The target, a response regulatory domain-containing protein from Methylobacteriaceae: MPRRQILVVEDNYLLLEMLTALCQRNGIAVVSVSSGEAAVAAIRQAGTAAGGAFALLLTDINLPGLIDGWSVAQAFRTLNPDRPVIYASTSGCNDRRAVPDSVFLAKPFRIQDVVDLATSMMRDPEADPPVLRAAI

The starting binder, a nanobody of 118 residues: QVQLVETGGGLVQPGGSLKLSCAASGSVSSIYAMGWYRQAPGKQRELVATMTRRGSTYSEDSVKGRFTISRDNAKNTVYLQMNSLKPEDTAVYYCNAVLAYSPNGMYWGQGTQVTVSS

A model of the two together, with the target as the first chain:
Amino acid sequence: MPRRQILVVEDNYLLLEMLTALCQRNGIAVVSVSSGEAAVAAIRQAGTAAGGAFALLLTDINLPGLIDGWSVAQAFRTLNPDRPVIYASTSGCNDRRAVPDSVFLAKPFRIQDVVDLATSMMRDPEADPPVLRAAI
Amino acid sequence: QVQLVETGGGLVQPGGSLKLSCAASGSVSSIYAMGWYRQAPGKQRELVATMTRRGSTYSEDSVKGRFTISRDNAKNTVYLQMNSLKPEDTAVYYCNAVLAYSPNGMYWGQGTQVTVSS
């Protein structure tokens, strides 16, 4: 089976490295970036390649520069409308700005809980059609 | 806010079967996914199987082909059918729910003991 990859956006260098390392140890391919600008660039590059789209976005809400995690998630969903989004936040839920069917994970968290949450939200690409094919 | 109640654990011989149930109540319309974790003595809790609201499933490699997750939408209940049980499946099994739009995205049941032993 082709390995699916996730996009992780976190500006805290140590947390990003720990998340990346644990994902890799658990067999999850990961692209790690530390800014909203880098995240949008990665999303655009992957979204134009056949079979290269990210299976899940994990983003901190507060990011350096002009592009925050809310905007990263909107960009992600424009190119990946049915893929899961996790927001990592110290301040909890903000339901007005959250993309539909997104999940919040409050800091501080166990790093393994992030990996397990991402796994439980990801779809097997061979098992499920896109949202456009299924209605619930 | 959801409440999760597990049933169905017990003692079973190797090769036997059990079916776990987890009923959800409360803010059930926000549930993105439900599933099962387990924790053996002295080990960290590990993901076993999950099912999303839209029906996508995941199972850990060590249980594929032996464990099947299913649901009854009318009862907001998920099940874990466990077949060909082995002593290494001995653990406390916890129901988990993932909620959209909640300040805490993961909710847990109290756990039910599964013991596989002669």

The site spans a target loop around Asp101, the strand from Val103 to Ala106, and a helical stretch from Gln112 to Arg123. The binder's CDR3 runs along the loop and strand, while its framework and other two CDRs meet the helix. Numbering is sequential along each chain, with no antibody scheme, and every change is made in the binder. All structures and outcomes here are computed, not measured, so real binding may differ.

Each step is compared with the working design, the best one so far.

Problem: What would you expect Ala33Pro, in CDR1, to do to binding?

Solution: It is predicted to weaken it greatly. Ala33 only grazes the target's Ser120, and with proline no reliable complex emerges. So slight a contact explains little, but proline restricts the backbone and removes its amide hydrogen, which may distort CDR1. Alanine stays.

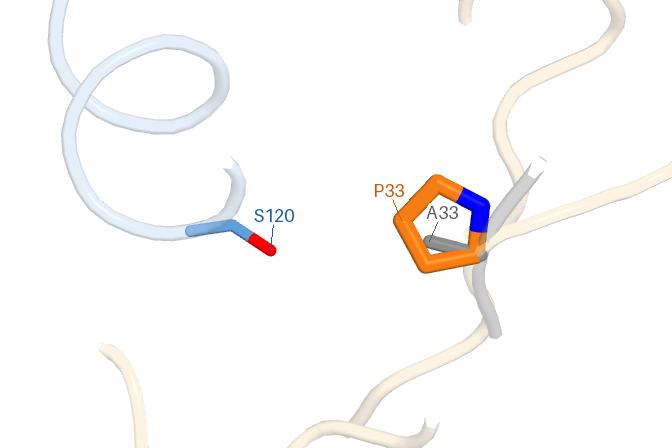
Ala33Pro beside the target's Ser120, with the old side chain in gray, the new one in orange and target residues in blue. These views use one predicted model apiece and draw its polar contacts as dashes; some don't hold up in repeat predictions, and the text doesn't count them.

Problem: Which direction does binding move with Met106Phe, in CDR3?

Solution: Sharply downward, in the prediction. Met106 rests against the target's Leu117, whereas the variant finds no convincing placement. Both side chains are hydrophobic, so the spot may need methionine's slim, flexible shape. We keep it.

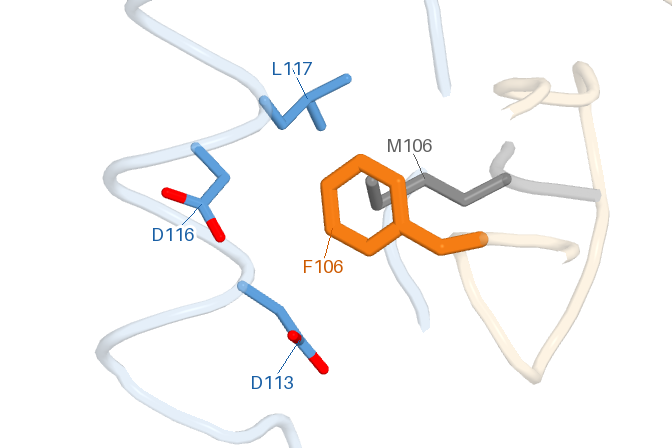
Met106Phe with the target's Asp113, Asp116 and Leu117.

Problem: Suppose we introduce Ser56Arg in CDR2. What happens to binding?

Solution: Predicted binding decreases steeply. Ser56 brushes the target's Arg123, and with arginine the binder's position becomes uncertain. A long, positive side chain could crowd or repel that target arginine, so serine remains.

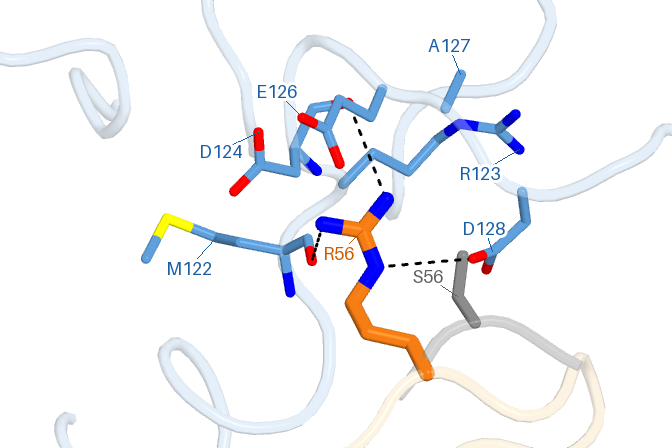
Ser56Arg near the target's Arg123, Asp124, Glu126 and Asp128.

Problem: Is Tyr101Phe, in CDR3, likely to hurt the interaction?

Solution: Yes, it is expected to hurt badly. The binder's Tyr101 lies against the target's Pro100 and Asp101, hydrogen-bonds to the backbone of the latter, and pairs backbone to backbone with the target's Ser102. Phenylalanine yields no dependable complex. Only the hydroxyl is missing, which suggests that a polar group matters here. We discard the change.

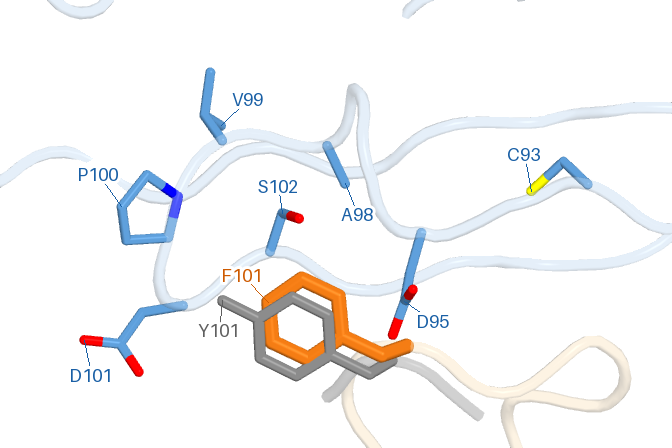
Tyr101Phe with the target's Pro100, Asp101 and Ser102.

Problem: Does Asn104Thr, in CDR3, improve or worsen binding?

Solution: It worsens predicted binding by a wide margin. The binder's Asn104 makes only glancing contact with the target's Phe104 and Ala106, yet the variant cannot be placed with confidence. The contacts do not explain this, though threonine may disfavor a backbone shape that asparagine allows. Asparagine stays.

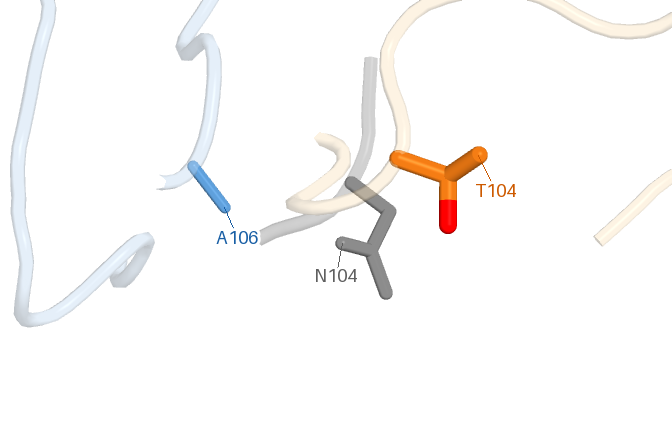
Asn104Thr beside the target's Ala106.

Problem: Is Tyr32Phe, in CDR1, a neutral change as far as binding goes?

Solution: No, it is computed to be very detrimental. Tyr32 sits against the target's Asp101 and Met121, and without its hydroxyl no credible complex appears. Tyrosine may suit this half-polar, half-hydrophobic spot, although no hydrogen bond is evident to account for the loss. We retain it.

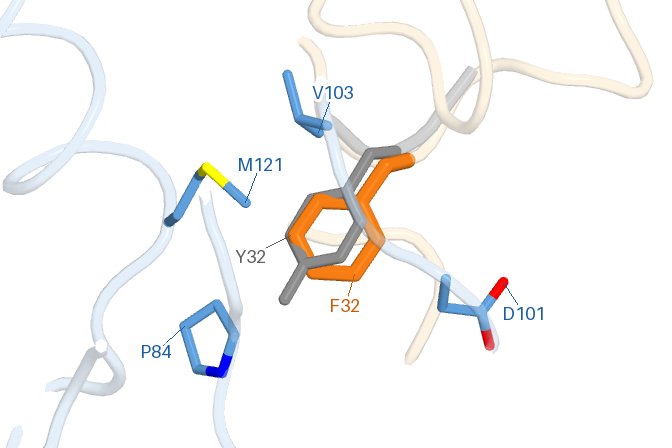
Tyr32Phe among the target's Asp101, Val103 and Met121.

Problem: What, if anything, would you expect Met106Arg to do to binding?

Solution: It is expected to weaken it severely. Methionine's contact with the target's Leu117 again gives way to an uncertain complex. The target's Asp113 and Asp116 are nearby, but a charge is probably a poor partner for the leucine itself. With phenylalanine also faring badly, the position seems to need both flexibility and hydrophobicity. Methionine remains.

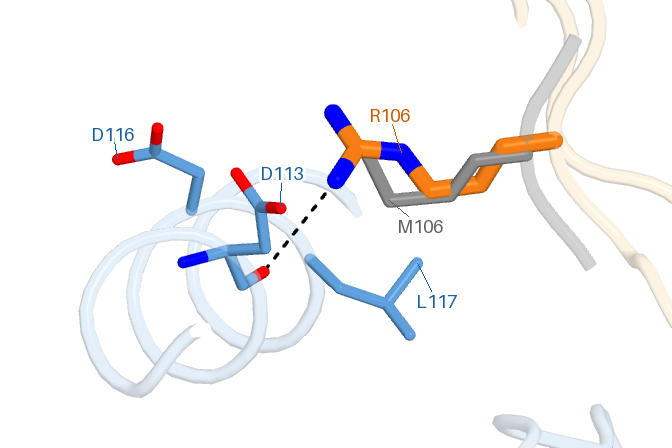
Met106Arg with the target's Asp113, Asp116 and Leu117.

Problem: Which way does binding move with Tyr101Asp?

Solution: Upward, as modelled. Aspartate gives up the ring's packing on the target's Pro100 and Asp101, but keeps the hydrogen bonds to the backbones of the target's Asp101 and Ser102. Its own backbone gains a hydrogen bond to the target's Asn94.

This brings two aspartates close together, one from each chain, but the bonding apparently outweighs the repulsion. Alongside Tyr101Phe, it suggests that a hydrogen-bonding side chain counts for more than a ring. The change joins the working design.

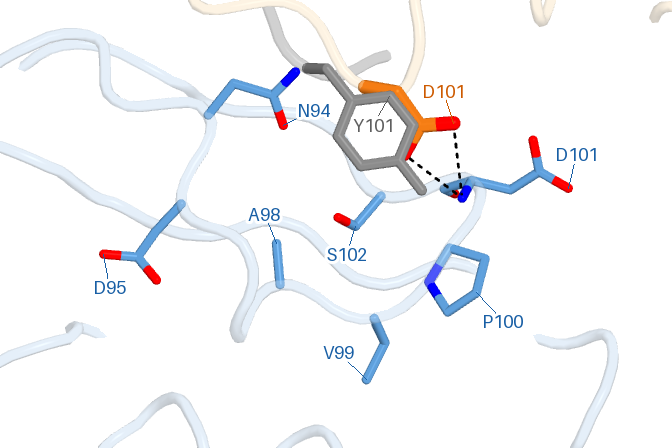
Tyr101Asp with the target's Asn94, Pro100, Asp101 and Ser102.

Problem: If we introduce Thr52Lys in CDR2, what happens to binding?

Solution: Binding is predicted to decrease. Thr52 skims the target's Ser120 and Met121. Lysine leans on that methionine and hydrogen-bonds to the backbone of the target's Met122, while the binder's Ser56 gains a hydrogen bond to the target's Asp128. These additions do not explain the decline; partly burying a charge may cost more than they return. We keep threonine.

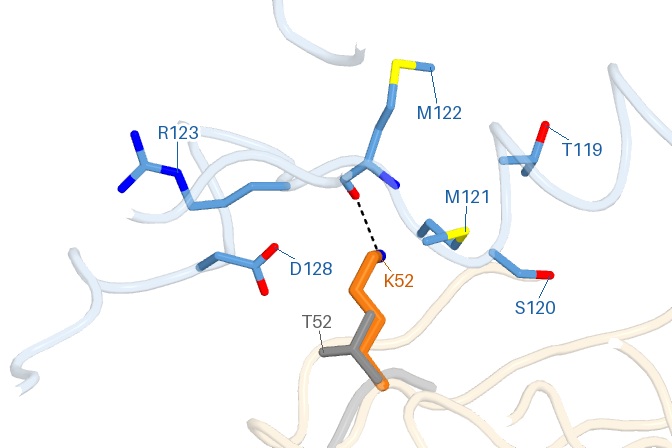
Thr52Lys near the target's Ser120, Met121, Met122 and Asp128.

Problem: Is Leu99Phe, in CDR3, likely to harm the interaction?

Solution: Yes, the predicted harm is large. Either side chain makes only marginal contact with the target's Ser102 and Val103. Elsewhere, the binder's Tyr32 and Tyr58 gain packing on the target's Val103 and Arg123 respectively, and the binder's Arg54 escapes the like charge of that arginine. None of this accounts for the drop, which may originate within CDR3 itself. Leucine stays.

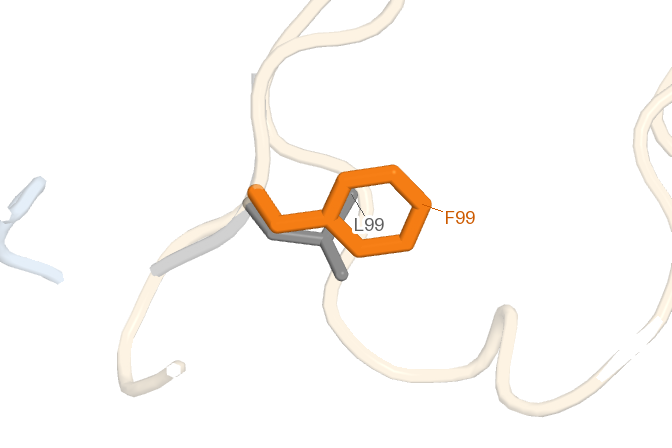
Leu99Phe, with no target residue near enough to be drawn.

Problem: Can you tell whether Pro103Leu, in CDR3, improves or worsens binding to the target?

Solution: It is predicted to worsen it greatly. In the working design, the binder's Pro103 nestles against the target's Gly92, and with leucine there is no trustworthy complex. Proline probably holds the loop in a shape that fits, which a bulkier, freer residue may not do. We leave it in place.

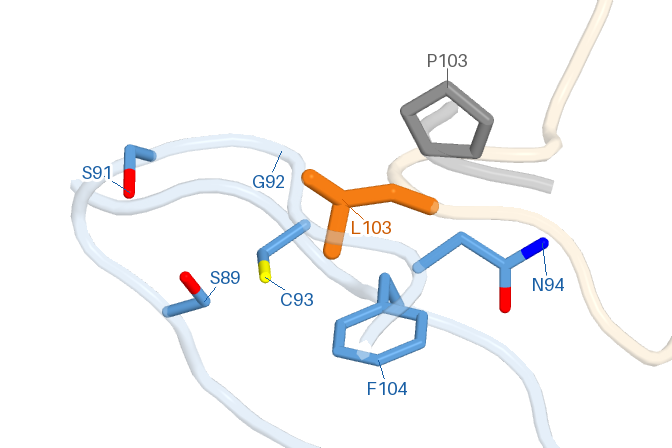
Pro103Leu, laid onto the earlier design's pose, near the target's Gly92, Cys93 and Asn94.

Problem: Is Tyr32Thr neutral for binding?

Solution: No, it is predicted to be strongly detrimental. Tyrosine packs against the target's Met121, while threonine loses that contact and only grazes the target's Val103 and Ile136. The binder's Ser56 gains a hydrogen bond to the target's Asp128, apparently too little to compensate. A hydroxyl without the ring seems no more sufficient than a ring without the hydroxyl, and tyrosine remains.

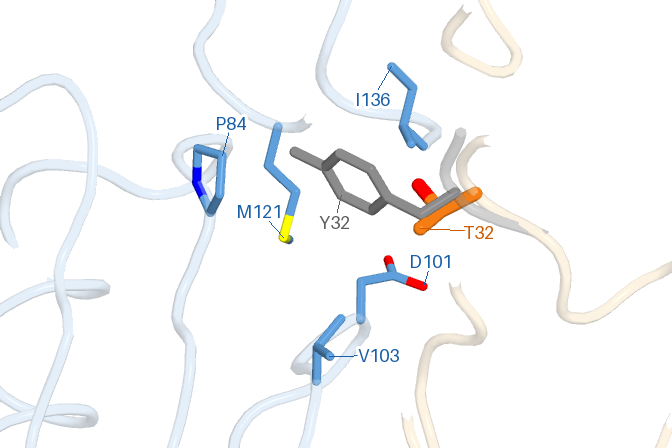
Tyr32Thr with the target's Val103, Met121 and Ile136.

Problem: What would you expect from Tyr32Pro?

Solution: Binding is computed to weaken greatly. Where tyrosine reaches the target's Met121, proline leaves no well-defined complex. It lacks both the aromatic ring and the hydroxyl, and may also bend CDR1. The working design keeps Tyr32.

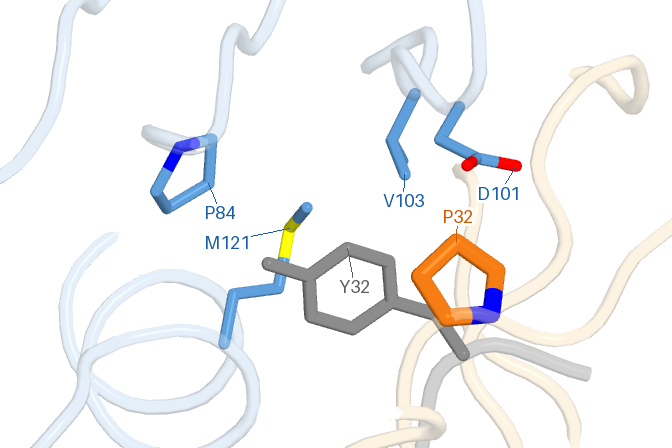
Tyr32Pro among the target's Asp101, Val103 and Met121.

Problem: Which direction does binding take with Asp101Ala in the binder?

Solution: Downward, in the prediction. Alanine removes the like-charge encounter with the target's Asp101 and preserves the backbone pairing with the target's Ser102. However, it loses the hydrogen bonds to the target's Asn94 and Asp101. Those bonds seem worth more than relief from repulsion, consistent with the other variants here. Aspartate stays.

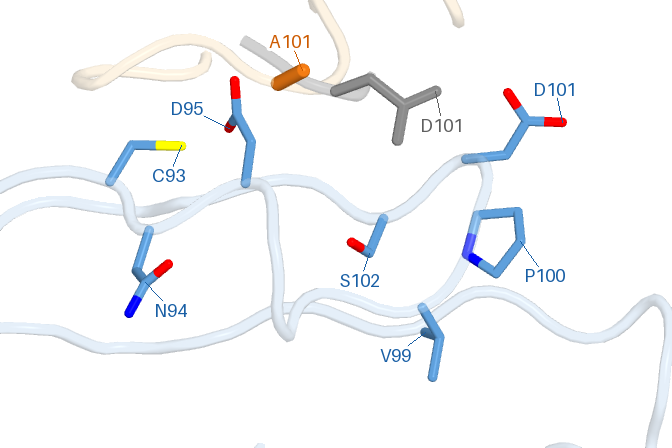
The binder's Asp101Ala with the target's Asn94, Asp101 and Ser102.

Problem: Suppose we introduce Ala33Leu. What happens to binding?

Solution: Predicted binding increases. Alanine hardly reaches the target's Ser120, whereas leucine packs against both it and the target's Met121. Leucine plausibly fills spare room without the backbone constraint that proline imposes.

The binder also shifts. Its Tyr37 gains a hydrogen bond to the backbone of the target's Asp116, its Arg45 forms a salt bridge with the same aspartate, and its Ser56 settles against the target's Pro125. Its Arg54 moves clear of the target's Arg123, and its Tyr58 leaves the target's Thr119. The benefit may come partly from this reseating. We carry Leu33 forward.

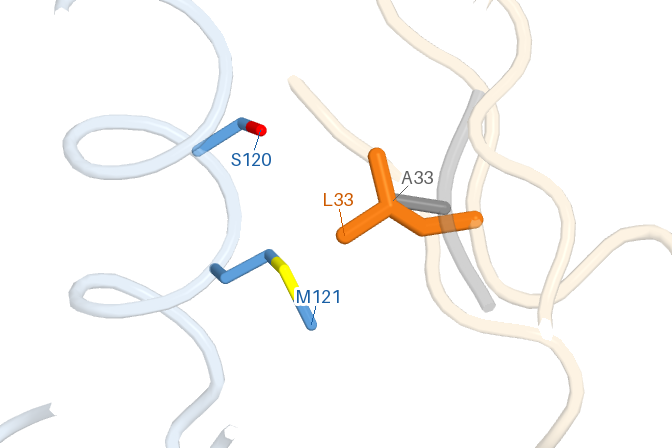
Ala33Leu beside the target's Ser120 and Met121.

Problem: Is Ser56Thr likely to hurt the interaction?

Solution: No, predicted binding stays about the same. Ser56 now rests on the target's Pro125 and hydrogen-bonds to the target's Glu126. Threonine keeps the packing and loses the bond, which therefore seems to contribute little. Given the arginine result, staying small and uncharged may matter more. With no clear gain, serine remains.

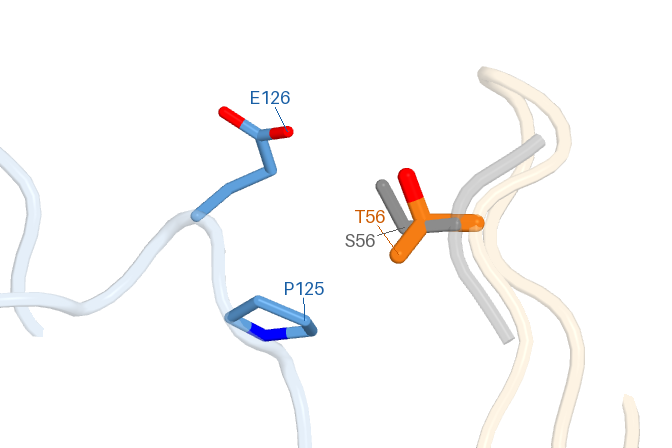
Ser56Thr beside the target's Pro125 and Glu126.

Problem: Does Ala100Phe, in CDR3, improve or worsen binding?

Solution: It is predicted to improve it. The binder's Ala100 touches only the target's Asp101, while phenylalanine spreads across the target's Asp101, Ser102 and Val103. Elsewhere, the binder's Tyr32 gains packing on the target's Asp124 and its Trp108 hydrogen-bonds to the target's Asp113. The binder's Arg53 loses its salt bridge to the target's Asp101, but the broader coverage likely helps repay that cost. Phe100 enters the working design.

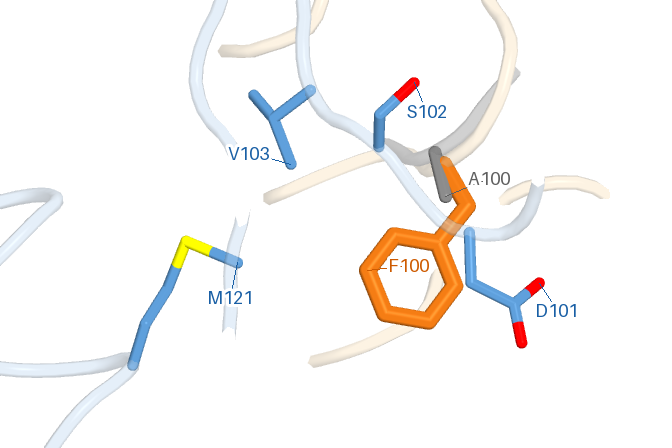
Ala100Phe with the target's Asp101, Ser102, Val103 and Met121.

The best design overall carries Ala33Leu, Ala100Phe and Tyr101Asp. It is predicted to bind far better than the start, with a confidently modelled interface.

Its sequence: QVQLVETGGGLVQPGGSLKLSCAASGSVSSIYLMGWYRQAPGKQRELVATMTRRGSTYSEDSVKGRFTISRDNAKNTVYLQMNSLKPEDTAVYYCNAVLFDSPNGMYWGQGTQVTVSS

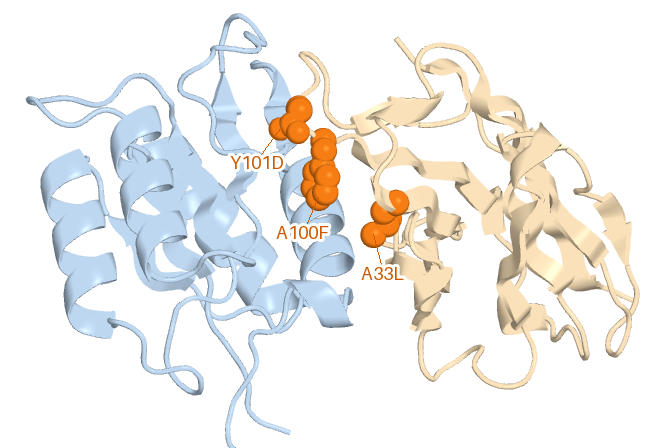
The final complex, with the target in pale blue, the binder in pale orange and the side chains that differ from the start as orange spheres.

What does this target want from a binder? Along its loop and strand, the predictions favor a CDR3 that pairs backbones through positions 101 and 105. They favor a hydrogen-bonding side chain at binder position 101, with aspartate the best tried, and a broad ring at 100. Against the target's helix, they favor hydrophobic packing from the binder's flexible Met106 on Leu117 and its Leu33 on Ser120. The binder's Tyr32, which meets the target's Met121 and finally hydrogen-bonds to its Asp124, appears to need both ring and hydroxyl.

Charge pairs complete the modelled interface, though no step tests them directly. The binder's Arg45 meets the target's Asp113 and Asp116, its Arg54 meets the target's Glu126, and its Glu60 meets the target's Arg123.

The predictions favor keeping the binder's Leu99, Pro103 and Asn104, and small, uncharged residues at 52 and 56. They count against proline at 32 or 33, long positive side chains at 52, 56 or 106, and phenylalanine at 32, 99, 101 or 106.